The binder covers a patch of Aerococcus thioredoxin, a thiol reductase, where helices, a strand and several loops meet. Tyrosines and phenylalanines share this surface with arginines and acidic side chains.

Target sequence: MTDYTFQDFVDRAEEWQAGQALDAIHSDQSYYVFLGRPTCGFCRRFVPKLTAAMERTGQAVYYVDSSNGLDPALRNLRERGEVYTVPSLVKLGQGQIYNFRADSSDSQESIEGYLES

Starting antibody Fv: VH: DVQLQESGPSLVKPSQTLSLTCSVTGDSVSSNSWSWIRKFPGNRLEYMGYVDFLGSAYYNPSLKSRISITRDTSKNQYYLDLNSVTTEDTATYYCANTYLSYWGQGTLVTVSA VL: DIVLTQSPATLSVTPGNSVSLSCRASQSDDYYAHWYQQKSHESPRLLIKATDKLNSGIPSRFSGSGSGTDFTLSINSVETEDFGMYFCQQFVESNVTFGGGTKLEIK

Structure prediction before any mutation:
């Protein structure tokens, strides 16, 4: 049967502006944030597996659209998180950003591992 | 500060396996991802791959059938194995962190009969 | 696959003059360019990360710029310690691509 679409992911994730993710770095909680865009072929390969991993783990994931490369907040977020390519999955909060170095070839099981880290 | 140090043989015969060790100090091997890079005669750099914080590895497709990158968290080391080497594998081999901001000093490995 | 083409292959300069080194990516895709210096018998040293961010401890005479497929490393008032090889680099998901390098040498 059909894997999840990019829109299925967007419907399940809470979309953040990059500035919201920057603010969340300082939260007492941790958040899992996907950076990507629907026009990216690697992102379209990654996102169905991410969505399935979210369903299996119950872990919420937030979405930052990477389409506007001129957005200063997006550039700041990507620089702080060492997000040099998309798709990317980061964990942020408690004053830190951790980049899992996700890859479109990752298995769903690997992505579940990131979400449980 | 993070320091990386390569070790292993400087001479390997064709058809053998090249095996190198990177010793990491100032950070835990289990907390990050760690890379191998080589520089050929003539100043060409080639990324070989990395091992991630979960112990899974990524390999450059050009090397996929010949390469293995592993780690030992108890020794705080990670390793390169390159199988079936030829003289074309003669290079200086570097270990580095995931985003290539810290590099080891490099070790020259010559593949020669 | 992304190919990074650096030009010129060799650049001769008198100390005190300024230079620009070019790196061109074979395709444009949301990528940054990073720049490294490698002197004889040394390991590569990260100069510029994410196209235009000076790495900690790197002199301010180094700067980077670019977008799309075209990236530039500039060295304002070259010093004798700056001679050596310069490489541009991009991350593409888990893979890494390096340019062929530019040799900066004394004129």
């Amino acid at each position: 049967m059909t894997d999840y679409t990019f829109q299925d992911f967007v419907d399940r994730a809470e979309e953040w502006q990059a500035g919201q993710a920057l603010d969340a770095i300082h939260s007492d909680q941790s958040y899992y944030v996907f950076l990507g865009r629907p026009t990216c072929g690697f992102c379209r390969r990654f996102v169905p597996k991410l969505t399935a991993a979210m369903e299996r783990t119950g872990q919420a994931v937030y979405y930052v659209d990477s389409s506007n490369g001129l957005d200063p907040a997006l550039r700041n977020l990507r620089e702080r998180g060492e997000v040099y390519t998309v798709p990317s999955l980061v964990k942020l909060g408690q004053g830190q950003i951790y980049n899992f170095r996700a890859d479109s070839s990752d298995s769903q099981e690997s992505i579940e591992g990131y979400l449980e880290s | 500060d993070v320091q990386l140090q390569e070790s292993g043989p400087s001479l390997v015969k064709p058809s053998q396996t090249l095996s190198l060790t990177c010793s990491v100090t100032g950070d835990s091997v289990s907390s990050n991802s760690w890379s191998w890079i080589r520089k050929f005669p003539g100043n060409r750099l080639e990324y070989m791959g990395y091992v991630d914080f979960l112990g899974s590895a990524y390999y450059n497709p050009s090397l996929k059938s010949r390469i293995s990158i592993t780690r030992d968290t108890s020794k705080n080391q990670y390793y390169l194995d390159l199988n079936s080497v030829t003289t074309e594998d003669t290079a200086t081999y570097y270990c580095a962190n995931t985003y290539l901001s810290y590099w080891g000093q490099g070790t020259l490995v010559t593949v020669s009969a | 696959d992304i190919v990074l083409t650096q030009s010129p292959a060799t650049l001769s300069v008198t100390p005190g003059n300024s230079v620009s080194l070019s790196c061109r990516a074979s395709q444009s895709d949301d990528y940054y360019a990073h720049w490294y210096q490698q002197k004889s018998h040394e390991s590569p040293r990260l100069l510029i990360k994410a196209t235009d961010k000076l790495n900690s401890g790197i002199p301010s005479r180094f700067s980077g710029s670019g977008s799309g497929t075209d990236f530039t490393l500039s060295i304002n008032s070259v010093e004798t310690e700056d001679f050596g090889m310069y490489f541009c680099q991009q991350f593409v998901e888990s893979n890494v691509t390096f340019g062929g390098g530019t040799k900066l040498e004394i004129k």

Every structure and binding outcome here is a computational prediction, and none comes from an assay. Numbering runs sequentially along each chain, without an antibody scheme. Each mutant is built from, and compared with, the best design so far, called the working design.

## Heavy-chain N32G

If heavy-chain N32G is applied, predicted binding goes up. The CDR-H1 asparagine has no lasting target contact, and glycine only brushes target Y98. The contacts hardly explain the gain, though glycine may let the loop settle more comfortably. The mutation is kept.

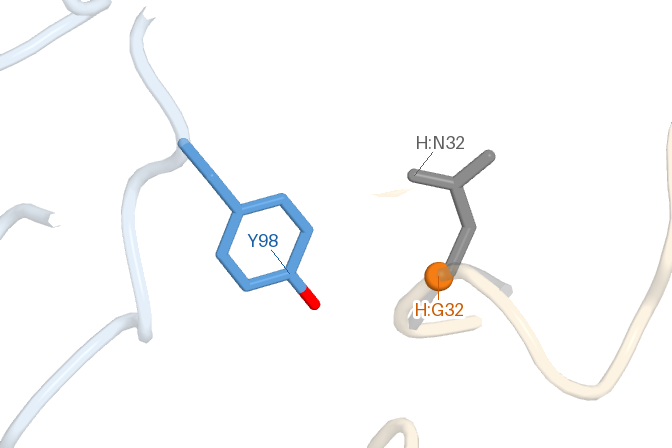
Heavy-chain N32G near target Y98, with the old side chain in gray, the new residue in orange and the target in blue. Throughout, dashed lines are the polar contacts of just the one model drawn; only those that persist from model to model count as bonds in the text.

## Heavy-chain T98D and light-chain F91Y

The computed effect of heavy-chain T98D with light-chain F91Y is favorable for binding. In CDR-H3, a backbone hydrogen bond to target R101 gives way to a salt bridge. In CDR-L3, tyrosine rests against target Y84 just as phenylalanine does. Target R75 also gains packing from light-chain Y32 and a backbone hydrogen bond from light-chain A50.

The new charge pair is a plausible cause, but neither mutation is tested alone. Both join the working design.

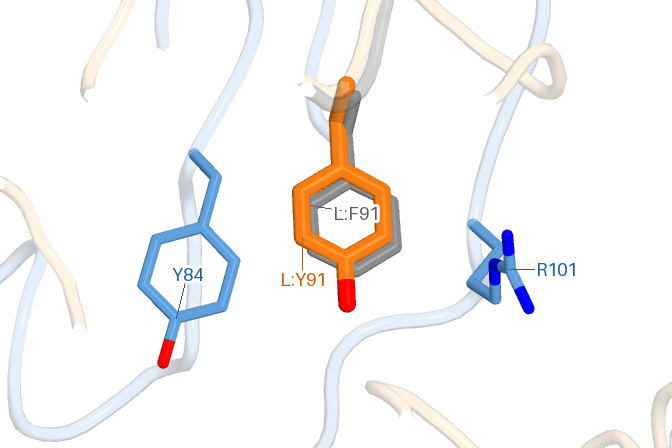
Light-chain F91Y with target Y84 and R101.

## Heavy-chain F53A

The complex bearing heavy-chain F53A is predicted to be far looser than the working design's. This CDR-H2 phenylalanine nestles against target Y98, F100, Y114 and S117. Alanine holds none of them, and heavy-chain Y99 also loses its hydrogen bond to target N99. A methyl group is probably too small to cover this aromatic patch, so phenylalanine stays.

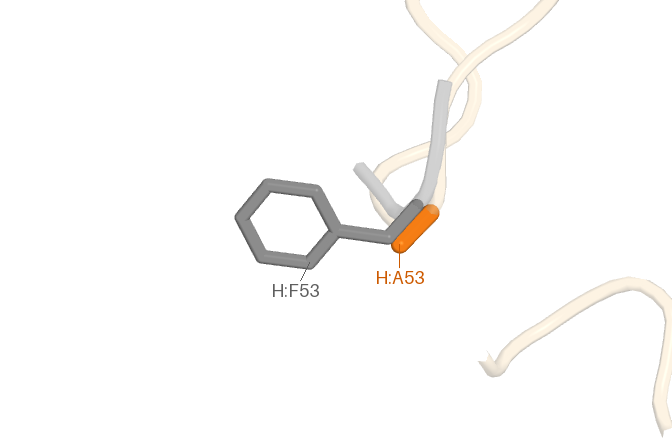
Heavy-chain F53A, with the old binder laid onto the new pose and no target residue close enough to draw.

## Heavy-chain F53M

With heavy-chain F53M, modelled affinity is diminished versus the working design. Methionine reaches target Y98 and F100 but gives up Y114 and S117. Elsewhere, light-chain Y91 picks up target T85, while light-chain D29 loses its salt bridge to target R37. A flexible hydrophobic chain seems only a partial substitute for a flat ring, and the mutant is dropped.

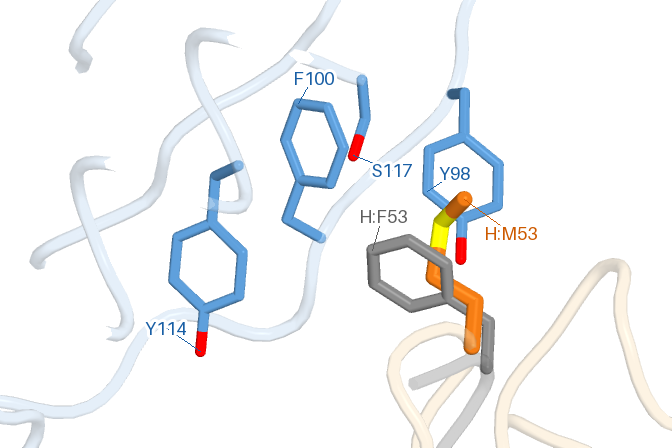
Heavy-chain F53M among target Y98, F100, Y114 and S117.

## Light-chain D52I

For the light-chain D52I mutant, predicted affinity falls. The CDR-L2 aspartate forms a salt bridge with target R75, though it also lies near the like-charged target E79. Isoleucine merely grazes that arginine, which loses its contacts with light-chain Y32 and A50 too. The salt bridge apparently outweighs any repulsion, and aspartate remains.

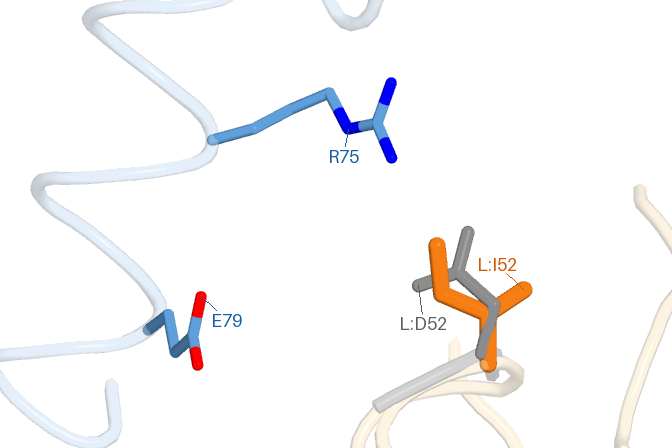
Light-chain D52I beside target R75 and E79.

## Light-chain Y32F and V92M

Light-chain Y32F and V92M together are expected to leave binding on par with the working design. In CDR-L1, either ring lies against target R75, R78 and Y84. In CDR-L3, methionine takes over valine's contact with target F42. Light-chain A50 slips off target Y84, but the similar packing otherwise may explain the tie. Neither mutation is kept.

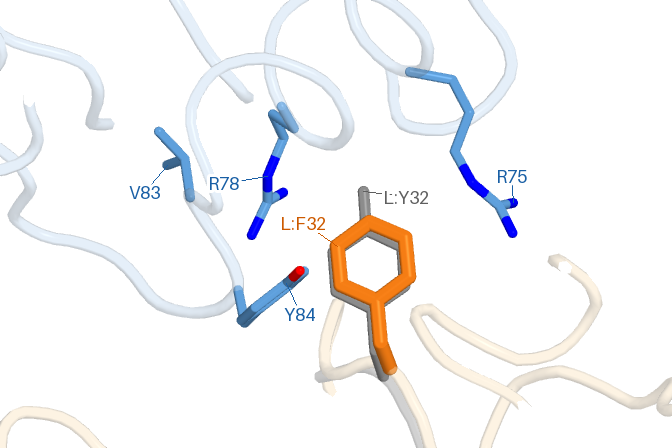
Light-chain Y32F with target R75, R78, V83 and Y84.

## Heavy-chain F53Y and light-chain Y32S

If heavy-chain F53Y and light-chain Y32S are applied, computed binding goes down sharply. The new tyrosine keeps target Y98 but loses F100, Y114 and S117. The serine leaves target R75 and R78 and scarcely reaches Y84. The whole pose shifts, separating heavy-chain L54 from target Y114 and breaking the hydrogen bond from light-chain A50 to target R75.

An added hydroxyl may fit poorly at one site, and a missing ring may leave a gap at the other. Their effects cannot be separated, and both mutations are discarded.

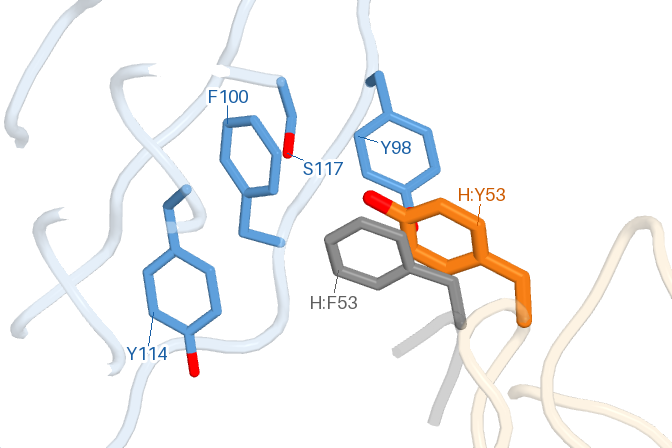
Heavy-chain F53Y with target Y98, F100, Y114 and S117.

## Light-chain Y31K

The predicted effect of light-chain Y31K is unfavorable for binding. The CDR-L1 tyrosine skims target F42, Y84 and T85, whereas lysine makes a hydrogen bond to T85. That alone does not explain the loss. Perhaps a positive charge is unwelcome on this arginine-rich surface. Tyrosine stays.

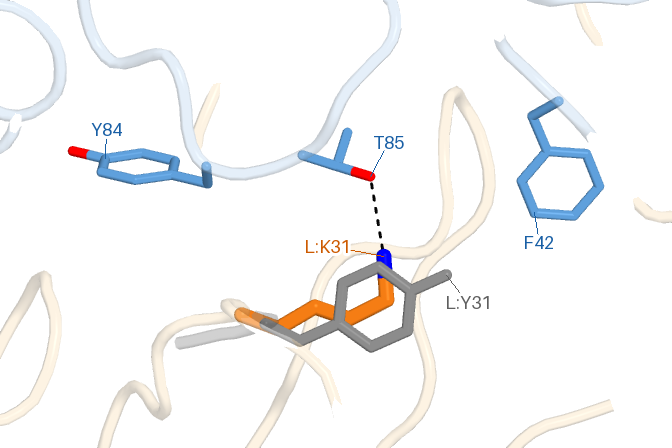
Light-chain Y31K near target F42, Y84 and T85.

## Heavy-chain D52N

The complex bearing heavy-chain D52N is predicted to be tighter than the working design's. This CDR-H2 aspartate has no consistent partner, and asparagine makes only glancing contact with target Y114. The contacts reveal little, but a neutral amide may be easier to shield from water beside the aromatic patch. The mutation is carried forward.

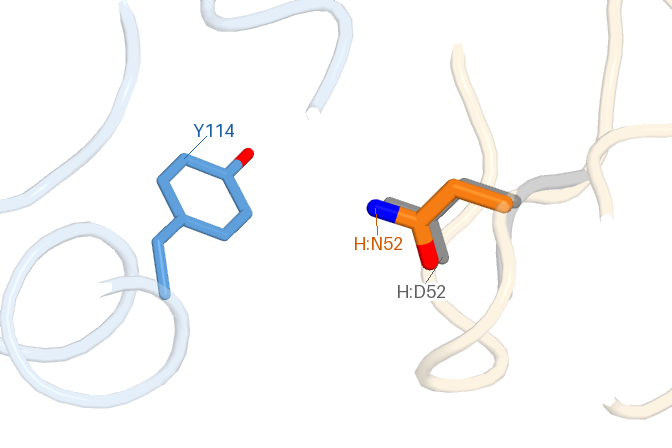
Heavy-chain D52N near target Y114.

## Light-chain D29T

With light-chain D29T, modelled affinity is about retained. Threonine gives up the CDR-L1 aspartate's salt bridge to target R37 and finds no regular partner, while light-chain Y31 settles against target T85. Either the bridge contributes little or the new packing offsets its loss. The working design is unchanged.

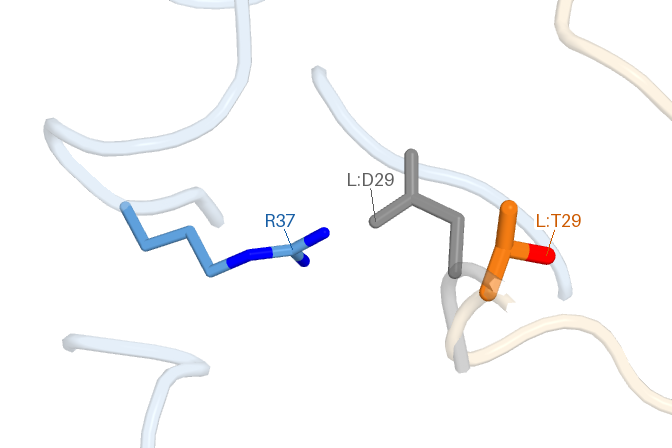
Light-chain D29T beside target R37.

## Light-chain D29I

For the light-chain D29I mutant, predicted affinity falls steeply. The binder can no longer be placed reliably, so its new contacts are unknown. Losing the salt bridge to target R37 is not a sufficient explanation, since threonine loses it too. A larger, wholly nonpolar side chain may disturb the loop. Aspartate stays.

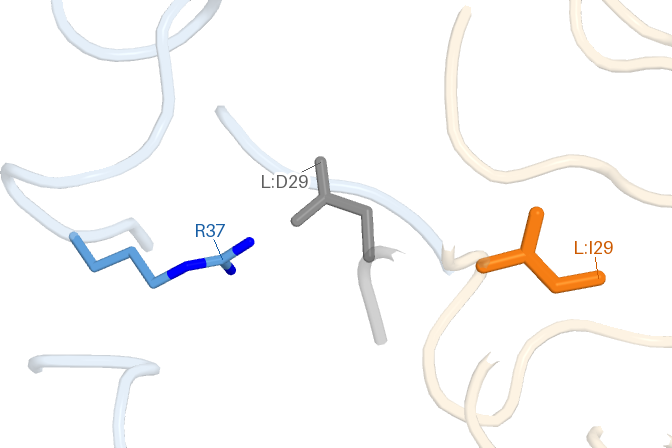
Light-chain D29I laid onto the earlier design's pose, with target R37.

## Heavy-chain D98E and light-chain E93G

In predicted binding, heavy-chain D98E with light-chain E93G is far inferior to the working design. Beforehand, the CDR-H3 aspartate pairs with target R101. The CDR-L3 glutamate fits against target F42, P87, D103 and S104 and hydrogen-bonds with T85 and S104, despite the nearby negative charge of D103.

The mutant yields no trustworthy pose. Glycine may dismantle that network, or the longer CDR-H3 acid may misalign the salt bridge, but neither can be singled out. Both are rejected.

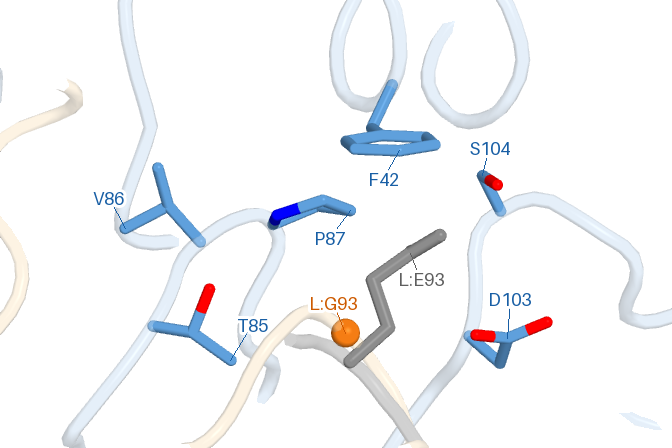
Light-chain E93G with target F42, T85, V86, P87, D103 and S104.

## Heavy-chain S33N and light-chain Y31N

If heavy-chain S33N and light-chain Y31N are applied, computed binding stays roughly flat. In CDR-H1, asparagine brushes target Y98 through R101, where serine has no stable contact. In CDR-L1, asparagine stays faintly in touch with target Y84 and T85 but leaves F42. Such light contacts probably matter little, although opposing effects could cancel. Neither is adopted.

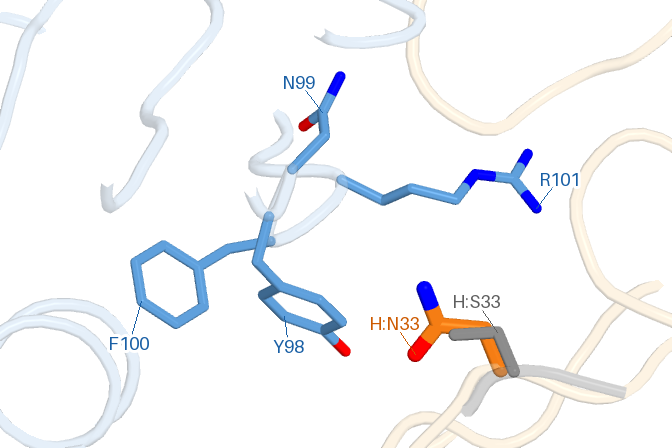
Heavy-chain S33N alongside target Y98, N99, F100 and R101.

## Light-chain Y32F

On its own, light-chain Y32F has a roughly neutral predicted effect on binding. Phenylalanine preserves the packing against target R78 and Y84 and adds R75, while light-chain A50 again loses target Y84. As in the earlier pairing with light-chain V92M, the hydroxyl looks dispensable. The working design keeps tyrosine.

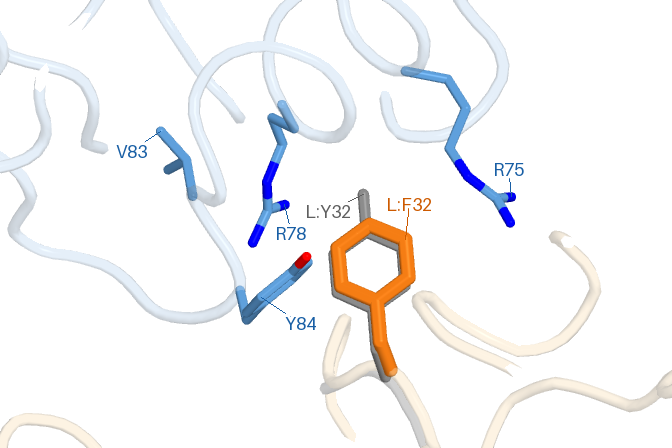
Light-chain Y32F among target R75, R78, V83 and Y84.

## Heavy-chain L54E and light-chain Y91W

The complex bearing heavy-chain L54E and light-chain Y91W is expected to be much looser than the working design's. The CDR-H2 leucine covers target G113 and Y114, whereas glutamate only skirts G113 and S117. Heavy-chain F53 loses target Y114 and S117, and heavy-chain Y50 loses its hydrogen bond to the target R101 backbone. In CDR-L3, tryptophan keeps target Y84 and adds T85.

The losses cluster in CDR-H2, suggesting that charge suits this patch poorly, but the bulky tryptophan could also contribute. Neither mutation is kept.

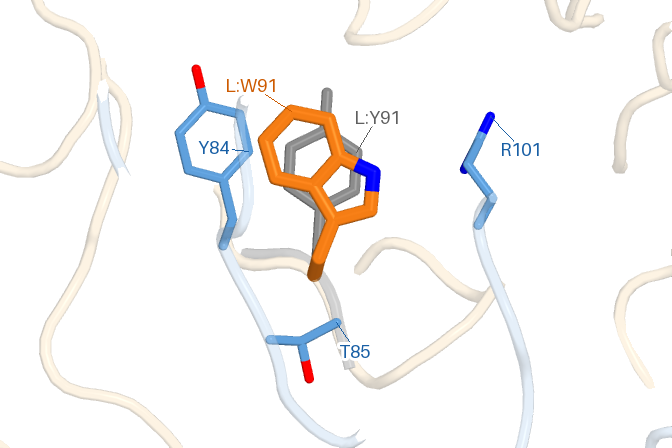
Light-chain Y91W with target Y84, T85 and R101.

## The final design

The best design combines heavy-chain N32G, D52N and T98D with light-chain F91Y. It is predicted to bind far better than the start, with a confidently modelled interface.

Final sequence: VH: DVQLQESGPSLVKPSQTLSLTCSVTGDSVSSGSWSWIRKFPGNRLEYMGYVNFLGSAYYNPSLKSRISITRDTSKNQYYLDLNSVTTEDTATYYCANDYLSYWGQGTLVTVSA VL: DIVLTQSPATLSVTPGNSVSLSCRASQSDDYYAHWYQQKSHESPRLLIKATDKLNSGIPSRFSGSGSGTDFTLSINSVETEDFGMYFCQQYVESNVTFGGGTKLEIK

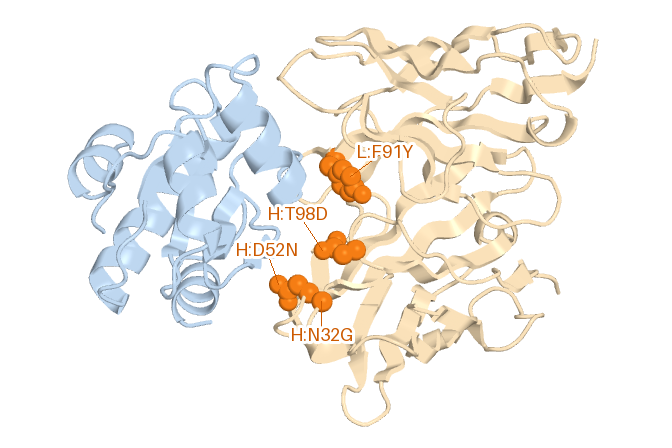
The final complex, with the target pale blue, the binder pale orange and side chains that differ from the start as orange spheres.

## What this target wants

Over target Y98, F100 and Y114, the predictions favor uncharged, hydrophobic cover. Heavy-chain 53 does best with phenylalanine, alongside leucine at 54. At the edge of that patch, they prefer asparagine at heavy-chain 52 and glycine at heavy-chain 32.

They also favor acids facing the target's arginines: light-chain D52 at target R75 and, on evidence from paired mutations, heavy-chain D98 at target R101. The bridge from light-chain D29 to target R37 appears optional, with threonine tolerated.

Target Y84 is surrounded by heavy-chain Y99 and light-chain Y32, H34 and Y91, and phenylalanine serves about as well at light-chain 32. Light-chain E93 and S94 hold the target loop around D103 through hydrogen bonds, although neither is tested alone.

The predictions argue against shrinking heavy-chain F53, placing isoleucine at light-chain 29 or 52, or putting lysine at light-chain 31. More tentatively, since these changes come in pairs, they discourage a charge at heavy-chain 54 and the loss of either the light-chain Y32 ring or the light-chain E93 side chain.